Interviewer: The target is a DUF3168 domain-containing protein from Pseudomonas, with this sequence: MASQFDALMQQADDVLFRTFGEAGGCTYTAPGGAAAPVAVEVIVNRNAQVAGADGLFYTVQFLAELRLHQISPKRDGLLSLPDGRYRLEKPVDSDGLVERWSLLPVR

The starting antibody Fv, numbered sequentially along each chain, is: VH: EVQLQQSGADLVKPGASVKLSCTASGFSITDNLMHWVKQRPEQGLEWIGRILAYDGSTKYDPKFQGKATITTDTSSNTAYLQLSSLTSEDTAVYYCASEEAPSPVAFDYWGQGTSVTVSS VL: DIQMTQSPASLSASVGETVTITCRASGNIGNELAWYQQKQGKSPQLLVYSASNLADGVPSRFSGSGSGTQYSLKINSLQPEDFGSYYCQHLDSYPFTFGGGTKLEIK

Predicted starting complex, target first:
Amino acid sequence: MASQFDALMQQADDVLFRTFGEAGGCTYTAPGGAAAPVAVEVIVNRNAQVAGADGLFYTVQFLAELRLHQISPKRDGLLSLPDGRYRLEKPVDSDGLVERWSLLPVR
Amino acid sequence: EVQLQQSGADLVKPGASVKLSCTASGFSITDNLMHWVKQRPEQGLEWIGRILAYDGSTKYDPKFQGKATITTDTSSNTAYLQLSSLTSEDTAVYYCASEEAPSPVAFDYWGQGTSVTVSS
Amino acid sequence: DIQMTQSPASLSASVGETVTITCRASGNIGNELAWYQQKQGKSPQLLVYSASNLADGVPSRFSGSGSGTQYSLKINSLQPEDFGSYYCQHLDSYPFTFGGGTKLEIK
């Protein structure tokens, strides 16, 4: 079963997102006016250090971890969290199950 | 059929302002991302900025901050580009383009272009 | 900000030849690259999105390839209607910048 590893990693992620994720009520809305909000589990790290392609670290003020089985994150998508709204700026990396994105706050 | 129809050519004096329009048919501008692109005579394409019509959110290339203002009127399904303090460097063709949401990947549809000529 | 270096700036070729146009990004753009064709006096038209996907209606003699920072557009068996200007554009993160363009002329 080539995907048994993926299934186990999804179960581990279930625990991590439940434990360390933002409180309930988080939604993701794809860009455009026609898209409906989708409930999501998200982990937000503030002032995260990320390794760049050149091997130097840089700081990401708001770094969201998003589960790909829940949504397909897109540039300019809207993330509504308990502390405010954020717009997806740039993908940082992905392991095929979780994708990390930089965020920009929206008023 | 999807179409972006732009306003007609403008001849303007230095220091003035101009407001260009781009009216969509075949889709609502609130469903897509609307972009503006500049092309100087015999030169390449420059991205100016974009607007998300459903919430008014804008982004600009830093080169156009203070020069360009992108707005929309959703009731007329129209995007606008306003250029201020015109100089000869602003003489160009200006295109509007749409990027199909909810999965934006490229500028799918382009208007026919509006020529702006700034002359003394 | 990411800069796109497109080469060659101009290219002369005969009908039936195969040509390749390249773009290099100053940073990894993760296949977020489009190619446009602009015929004399017309607006640009989308040829390729996401580095390698042909837009609807584009003939199969066009193909895009590449990854990371290096991308190419190949036109097999040139036809008379293929002459004009070609531009790459990255859509990785704002601002979205274009390559300098390639003018493809009849030899």

Designer: Every structure and binding outcome here is a prediction from modeled complexes, not a measurement.

Interviewer: The first design changes heavy serine 103 to glycine, light glycine 30 to phenylalanine and light phenylalanine 96 to leucine. Ser103 grazes target Lys74, Gly30 has no steady contact, and Phe96 rests against target Arg75. Is this likely to harm binding?

Designer: No, it is likely beneficial, and this becomes the parent, the best design so far. Light Phe30 lies against target Pro91 and Asp93, while the other two positions keep their contacts. Heavy Asp31 and Leu33 reach target Ala34 and Pro31, and heavy Glu99 gains a salt bridge to target Lys74, though heavy Pro104 leaves Pro31. An aromatic ring covering a proline plausibly helps, but the three mutations share the credit.

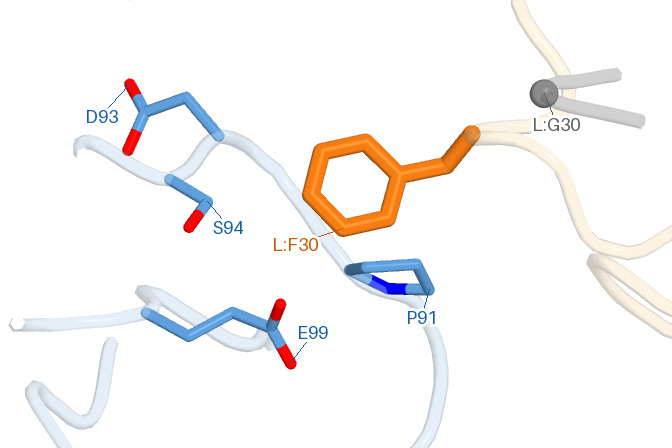
Light glycine 30 to phenylalanine near target Pro91 and Asp93, with the old residue gray, the new one orange and target residues blue. These views use one predicted model apiece and draw its polar contacts as dashes; the text goes by what most predictions agree on, which may be fewer bonds.

Interviewer: Next, in the light chain, phenylalanine 30 returns to glycine, leucine 96 returns to phenylalanine, and aspartate 92, salt-bridged to target Lys90, goes to leucine. Better binder, worse or equivalent?

Designer: Worse, by prediction. Light Leu92 touches target Pro91 and makes a backbone hydrogen bond to Arg75, which Phe96 also contacts. But position 30 loses its hold, heavy Glu99 loses its bridge to Arg75, and heavy contacts with target Ala30 and Ala34 disappear. Removing the ring at 30 may be part of the cost.

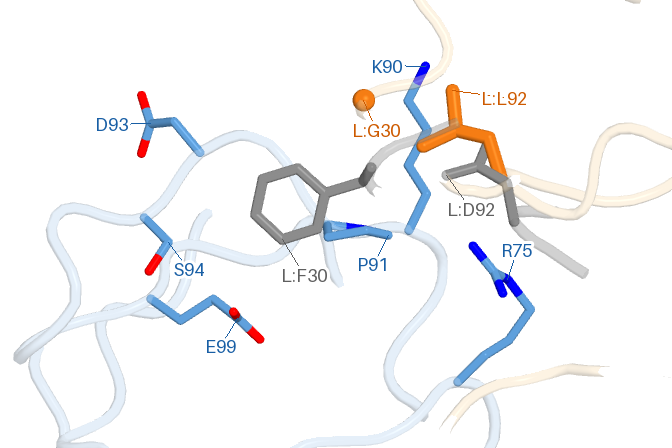
Light aspartate 92 to leucine and phenylalanine 30 to glycine, near target Arg75, Lys90, Pro91 and Asp93.

Interviewer: Take heavy aspartate 31 to phenylalanine, heavy tyrosine 54 to serine and light aspartate 92 to glutamate. In the parent they meet target Ala34, the Gly32–Gly33 pair and Lys90, respectively. Would that be a step backward?

Designer: Yes, predicted binding worsens. Heavy Phe31 keeps Ala34, but Ser54 only skims the glycines. Light Glu92 lies along Lys90 and Pro91 with no salt bridge. The backbone hydrogen bond from heavy Thr30 to target Gly33 goes, as does heavy Glu99's bridge to Arg75. Those lost polar links may explain the decline.

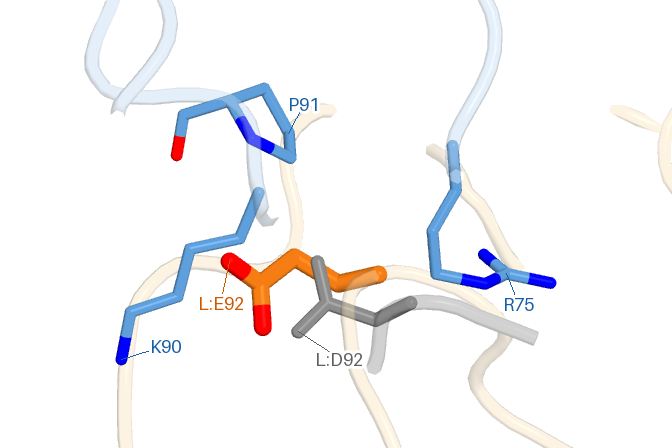
Light aspartate 92 to glutamate, near target Arg75, Lys90 and Pro91.

Interviewer: Now the heavy chain takes leucine 33 to glutamate, leucine 52 to isoleucine and glycine 103 to glutamine. Leu33 sits against target Pro31, while the others brush Arg87 and Lys74. Which way does binding move?

Designer: Sharply downward in the prediction, with no reliable placement on the target, so I can't describe new contacts. A charge replacing a hydrophobic contact is one suspect, though this design cannot separate the mutations.

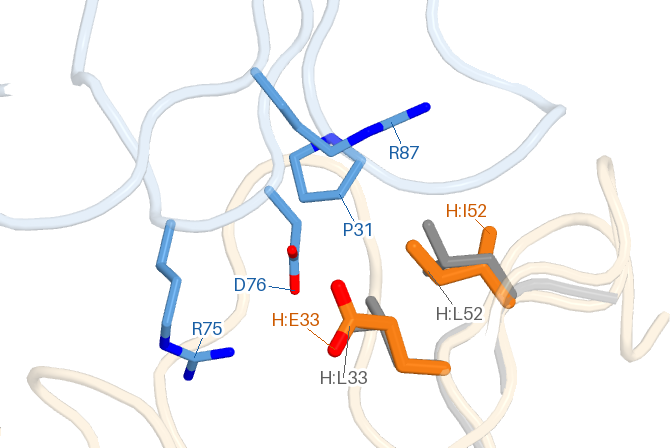
Heavy leucine 33 to glutamate and leucine 52 to isoleucine, overlaid on the parent's pose near target Pro31, Arg75, Asp76 and Arg87.

Interviewer: What about light leucine 91 to isoleucine alone? Its backbone hydrogen-bonds to target Arg75. Is harm likely?

Designer: No, it is likely neutral, and the parent stays. The hydrogen bond persists, presumably because a main-chain contact can survive a swap between similar side chains.

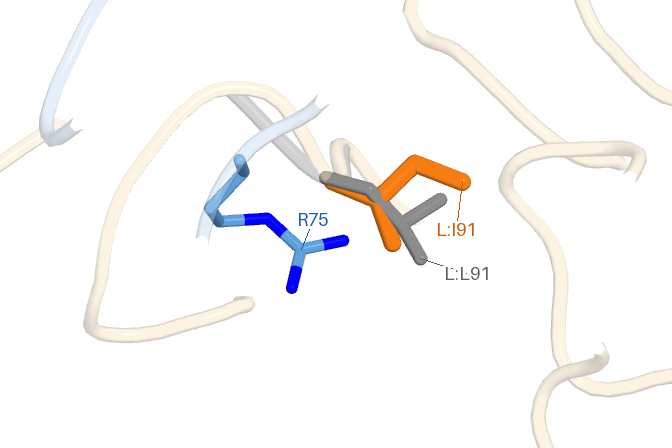
Light leucine 91 to isoleucine, beside target Arg75.

Interviewer: How would you rate heavy leucine 33 to aspartate, alone, at the contact with target Pro31?

Designer: As a far worse binder in the model, again without a dependable pose. This time position 33 is responsible. A carboxylate there probably gives up both the hydrophobic contact and its own hydration, and target Asp76 nearby could repel it. The same reasoning fits the earlier glutamate.

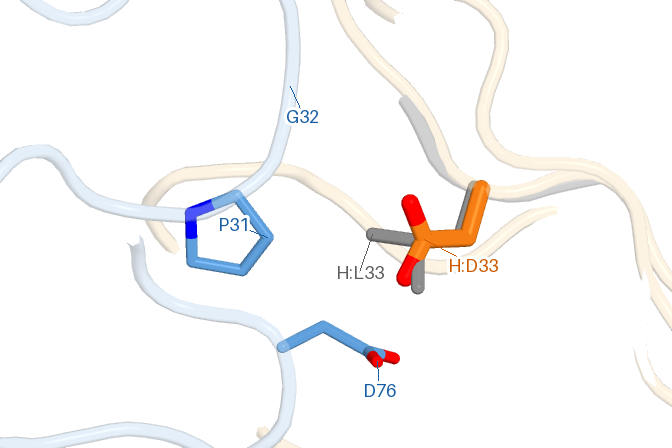
Heavy leucine 33 to aspartate, overlaid on the parent's pose near target Pro31, Gly32 and Asp76.

Interviewer: Consider light aspartate 92 to serine, at the salt bridge with target Lys90. Is that a step backward?

Designer: No, a predicted step forward, and it becomes the parent. Ser92 makes only glancing contact with target Arg75, Glu89, Lys90 and Pro91, so the contacts don't explain the gain. Perhaps the bridge repays too little of the cost of stripping water from aspartate, and a small neutral residue fits more easily.

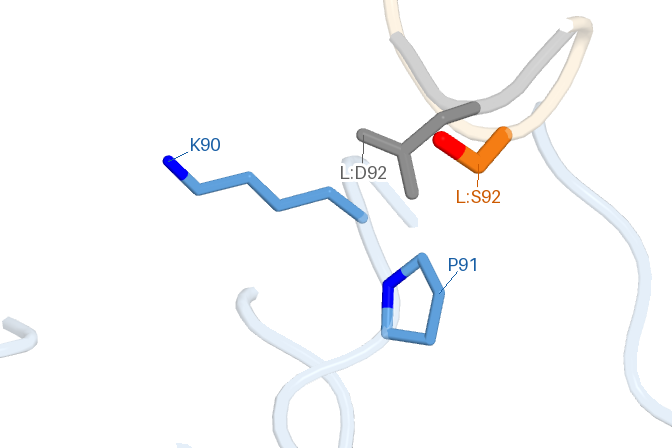
Light aspartate 92 to serine, near target Lys90 and Pro91.

Interviewer: Heavy tyrosine 54 covers target Gly32 and Gly33. Where does binding go if it changes to alanine?

Designer: Predicted binding stays about flat, so tyrosine remains. Ala54 hardly reaches the glycines, suggesting the ring contributes little. That also makes the earlier serine here a less likely culprit.

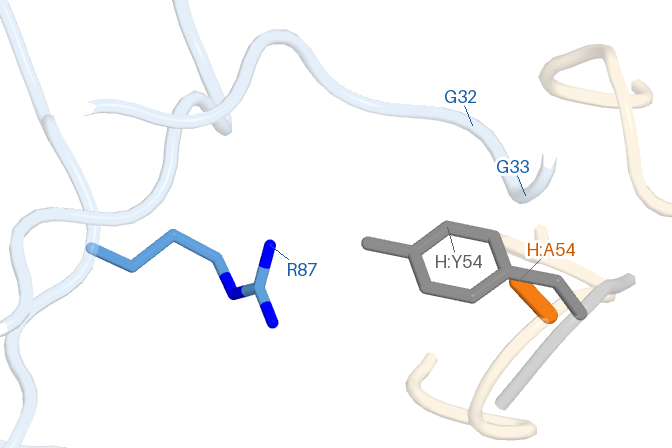
Heavy tyrosine 54 to alanine, near target Gly32, Gly33 and Arg87.

Interviewer: Next come heavy leucine 52 to isoleucine and heavy valine 105 to aspartate. Leu52 brushes target Asp76 and Arg87, and Val105 leans on Lys74. Are these likely to hurt?

Designer: No, they likely help, and both carry forward into a new parent. Heavy Asp105 forms salt bridges with target Lys74 and Arg75, and Ile52 settles against Asp76. Heavy Pro102 gains target Ala35, while heavy Glu100 loses a backbone hydrogen bond to Lys74. An acid suits two neighboring positive charges, and the branched isoleucine may fit more snugly, but neither mutation is tested alone.

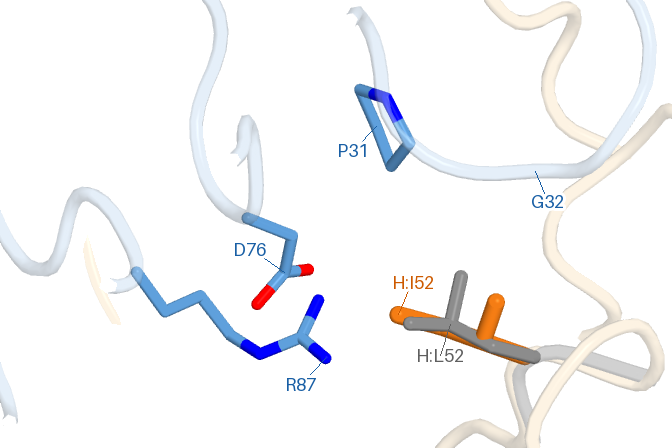
Heavy leucine 52 to isoleucine, near target Pro31, Gly32, Asp76 and Arg87.

Interviewer: Evaluate heavy alanine 53 to proline with heavy serine 57 to asparagine. Ala53 has no lasting target contact, and Ser57 just reaches target Arg87.

Designer: Equivalent by prediction, so neither is kept. Pro53 still makes no steady contact and Asn57 only grazes Arg87. Both seem too peripheral to matter much.

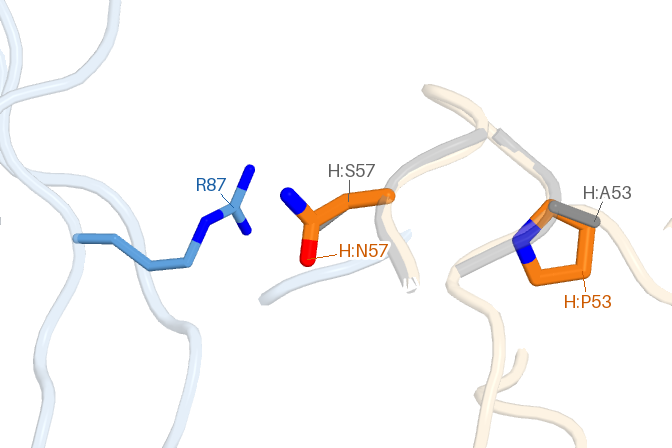
Heavy serine 57 to asparagine and alanine 53 to proline, near target Arg87.

Interviewer: In the heavy chain, take aspartate 31 to glutamine, isoleucine 52 to tryptophan and alanine 101 to glutamate. They currently touch target Ala34, Asp76 and Pro31, respectively. Is this a setback?

Designer: Yes, predicted binding worsens greatly. Trp52 spans target Pro31, Asp76 and Arg87, and Glu101 adds a salt bridge to Lys74. Yet Gln31 only skims the target's Gly32–Ala34 stretch, heavy Leu33 loses Pro31, and heavy Pro102 loses Ala30 and Ala35. The larger side chains may crowd that target loop out of position.

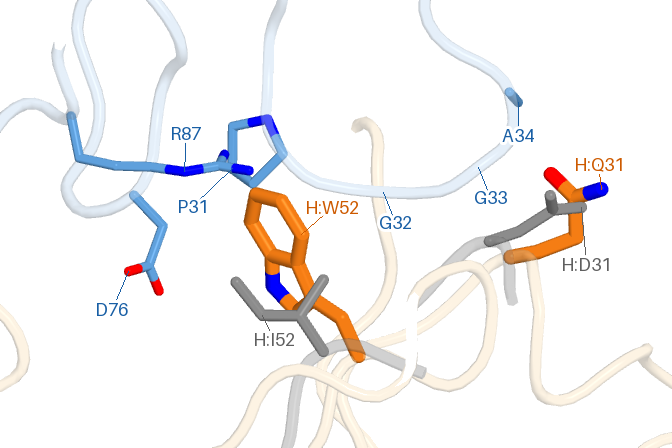
Heavy isoleucine 52 to tryptophan and aspartate 31 to glutamine, near target Pro31 through Ala34, Asp76 and Arg87.

Interviewer: Then heavy isoleucine 52 to alanine, tyrosine 54 to leucine and lysine 59 to tyrosine. Ile52 meets target Asp76, Tyr54 covers the glycine pair, and Lys59 brushes target Leu104. Which direction now?

Designer: Steeply downward, as modeled. Ala52 and Tyr59 have no steady target contact, and Leu54 scarcely reaches the glycines. Since position 54 tolerates alanine, I suspect a gap at 52 or the change at 59.

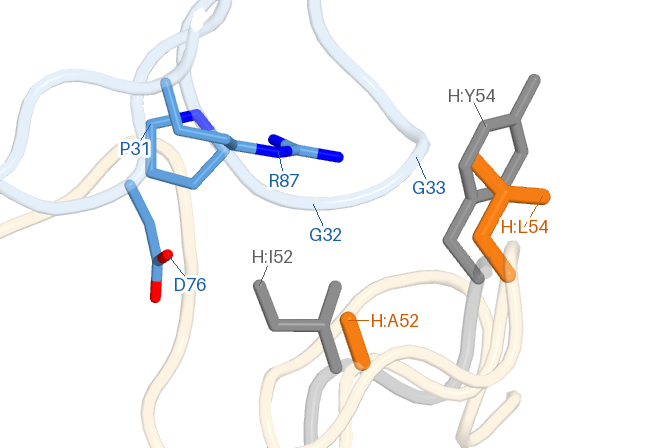
Heavy tyrosine 54 to leucine and isoleucine 52 to alanine, near target Pro31 through Gly33, Asp76 and Arg87.

Interviewer: Take heavy serine 57 to glycine, light leucine 91 to isoleucine and light serine 92 to lysine. Ser57 grazes target Arg87, Leu91 bonds to Arg75 through its backbone, and Ser92 now rests on Pro91. Is harm likely?

Designer: Yes, the predicted harm is large. Light Lys92 touches target Pro91 and Trp101 and forms a salt bridge with the target's Glu99. Ile91 keeps its bond, while heavy Gly57 loses contact. Heavy Gly103 also loses a backbone hydrogen bond to target Lys74, and heavy Asp105 its bridge to Arg75. A long positive side chain may disturb this basic patch, though the flexible glycine could contribute.

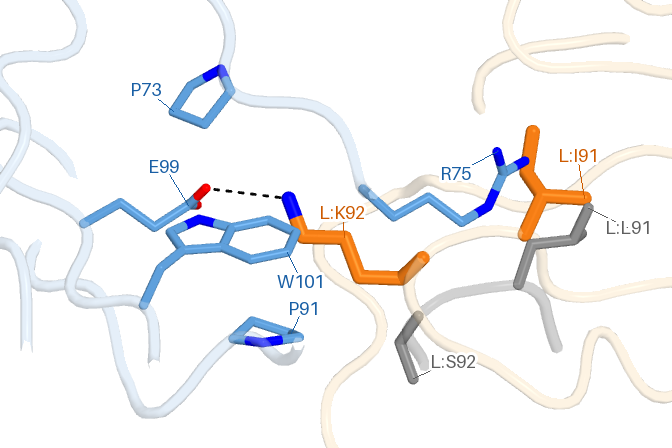
Light serine 92 to lysine and leucine 91 to isoleucine, near target Arg75, Pro91, Glu99 and Trp101.

Interviewer: How do you rate heavy aspartate 31 to methionine, tyrosine 54 to leucine and proline 102 to methionine? They touch target Ala34, the glycine pair, and Ala30 with Ala35, respectively.

Designer: About equivalent in the prediction, so the parent stands. Met31 and Leu54 preserve their contacts, and Met102 keeps only Ala35. Heavy Thr30 loses its hydrogen bond to target Gly33, while heavy Ile52 and Asp55 gain Pro31 and Gly32. The small losses and gains may cancel.

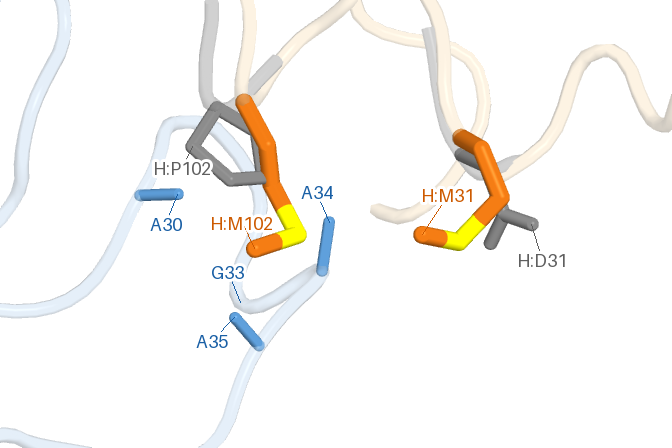
Heavy proline 102 to methionine and aspartate 31 to methionine, near target Ala30, Gly33, Ala34 and Ala35.

Interviewer: Would heavy proline 102 to serine alone, against target Ala30 and Ala35, be a step backward?

Designer: No, the prediction is more like standing still, and proline stays. Ser102 touches both alanines only lightly, so close packing there seems dispensable.

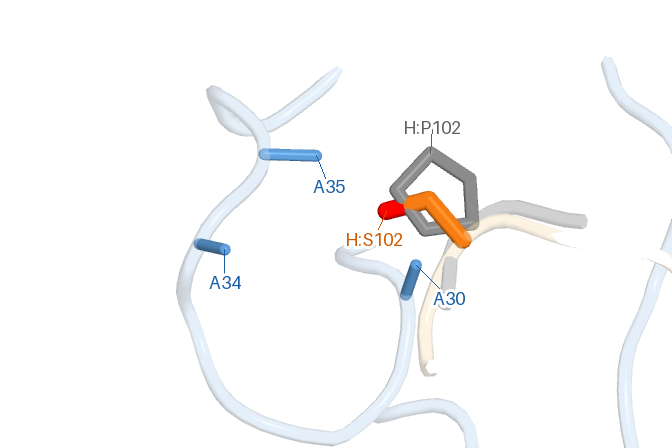
Heavy proline 102 to serine, near target Ala30, Ala34 and Ala35.

Interviewer: Which design comes out best overall?

Designer: The one carrying heavy Ile52, Gly103 and Asp105 with light Phe30, Ser92 and Leu96. It is predicted to bind far better than the start, with a confidently modeled interface. Its sequence is: VH: EVQLQQSGADLVKPGASVKLSCTASGFSITDNLMHWVKQRPEQGLEWIGRIIAYDGSTKYDPKFQGKATITTDTSSNTAYLQLSSLTSEDTAVYYCASEEAPGPDAFDYWGQGTSVTVSS VL: DIQMTQSPASLSASVGETVTITCRASGNIFNELAWYQQKQGKSPQLLVYSASNLADGVPSRFSGSGSGTQYSLKINSLQPEDFGSYYCQHLSSYPLTFGGGTKLEIK

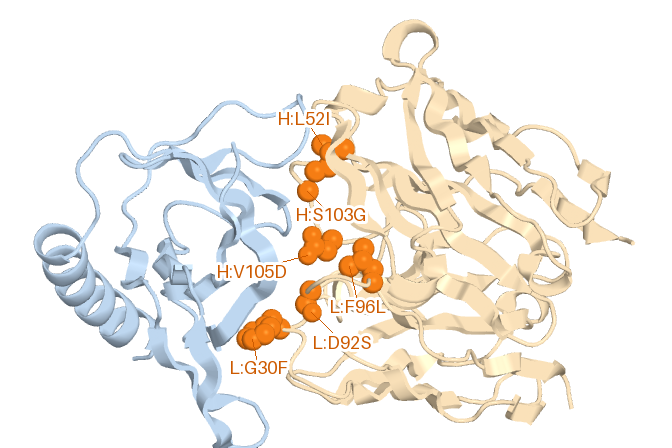
The final complex, with the target pale blue, the binder pale orange and side chains that differ from the start as orange spheres.

Interviewer: What does this target want from a binder?

Designer: The predictions favor acids at heavy 99 and 105 facing target Lys74 and Arg75, supported by backbone hydrogen bonds from heavy Gly103 and light Leu91. Heavy Arg50 and light Tyr94 hold target Asp76, and heavy Asp55 pairs with Arg87, though those binder residues are never varied. The favored hydrophobic contacts are leucine at heavy 33 against target Pro31, a medium-sized aliphatic residue at heavy 52, and an aromatic ring at light 30 over target Pro91 through Asp93. Light 92 does best small and neutral, while heavy 54 and 102 are forgiving.

Above all, the predictions argue against an acid at heavy 33. Less certainly, since the mutations come in groups, they disfavor very large or tiny residues at heavy 52, long side chains at light 92, and new salt bridges that come at the expense of the surrounding contacts.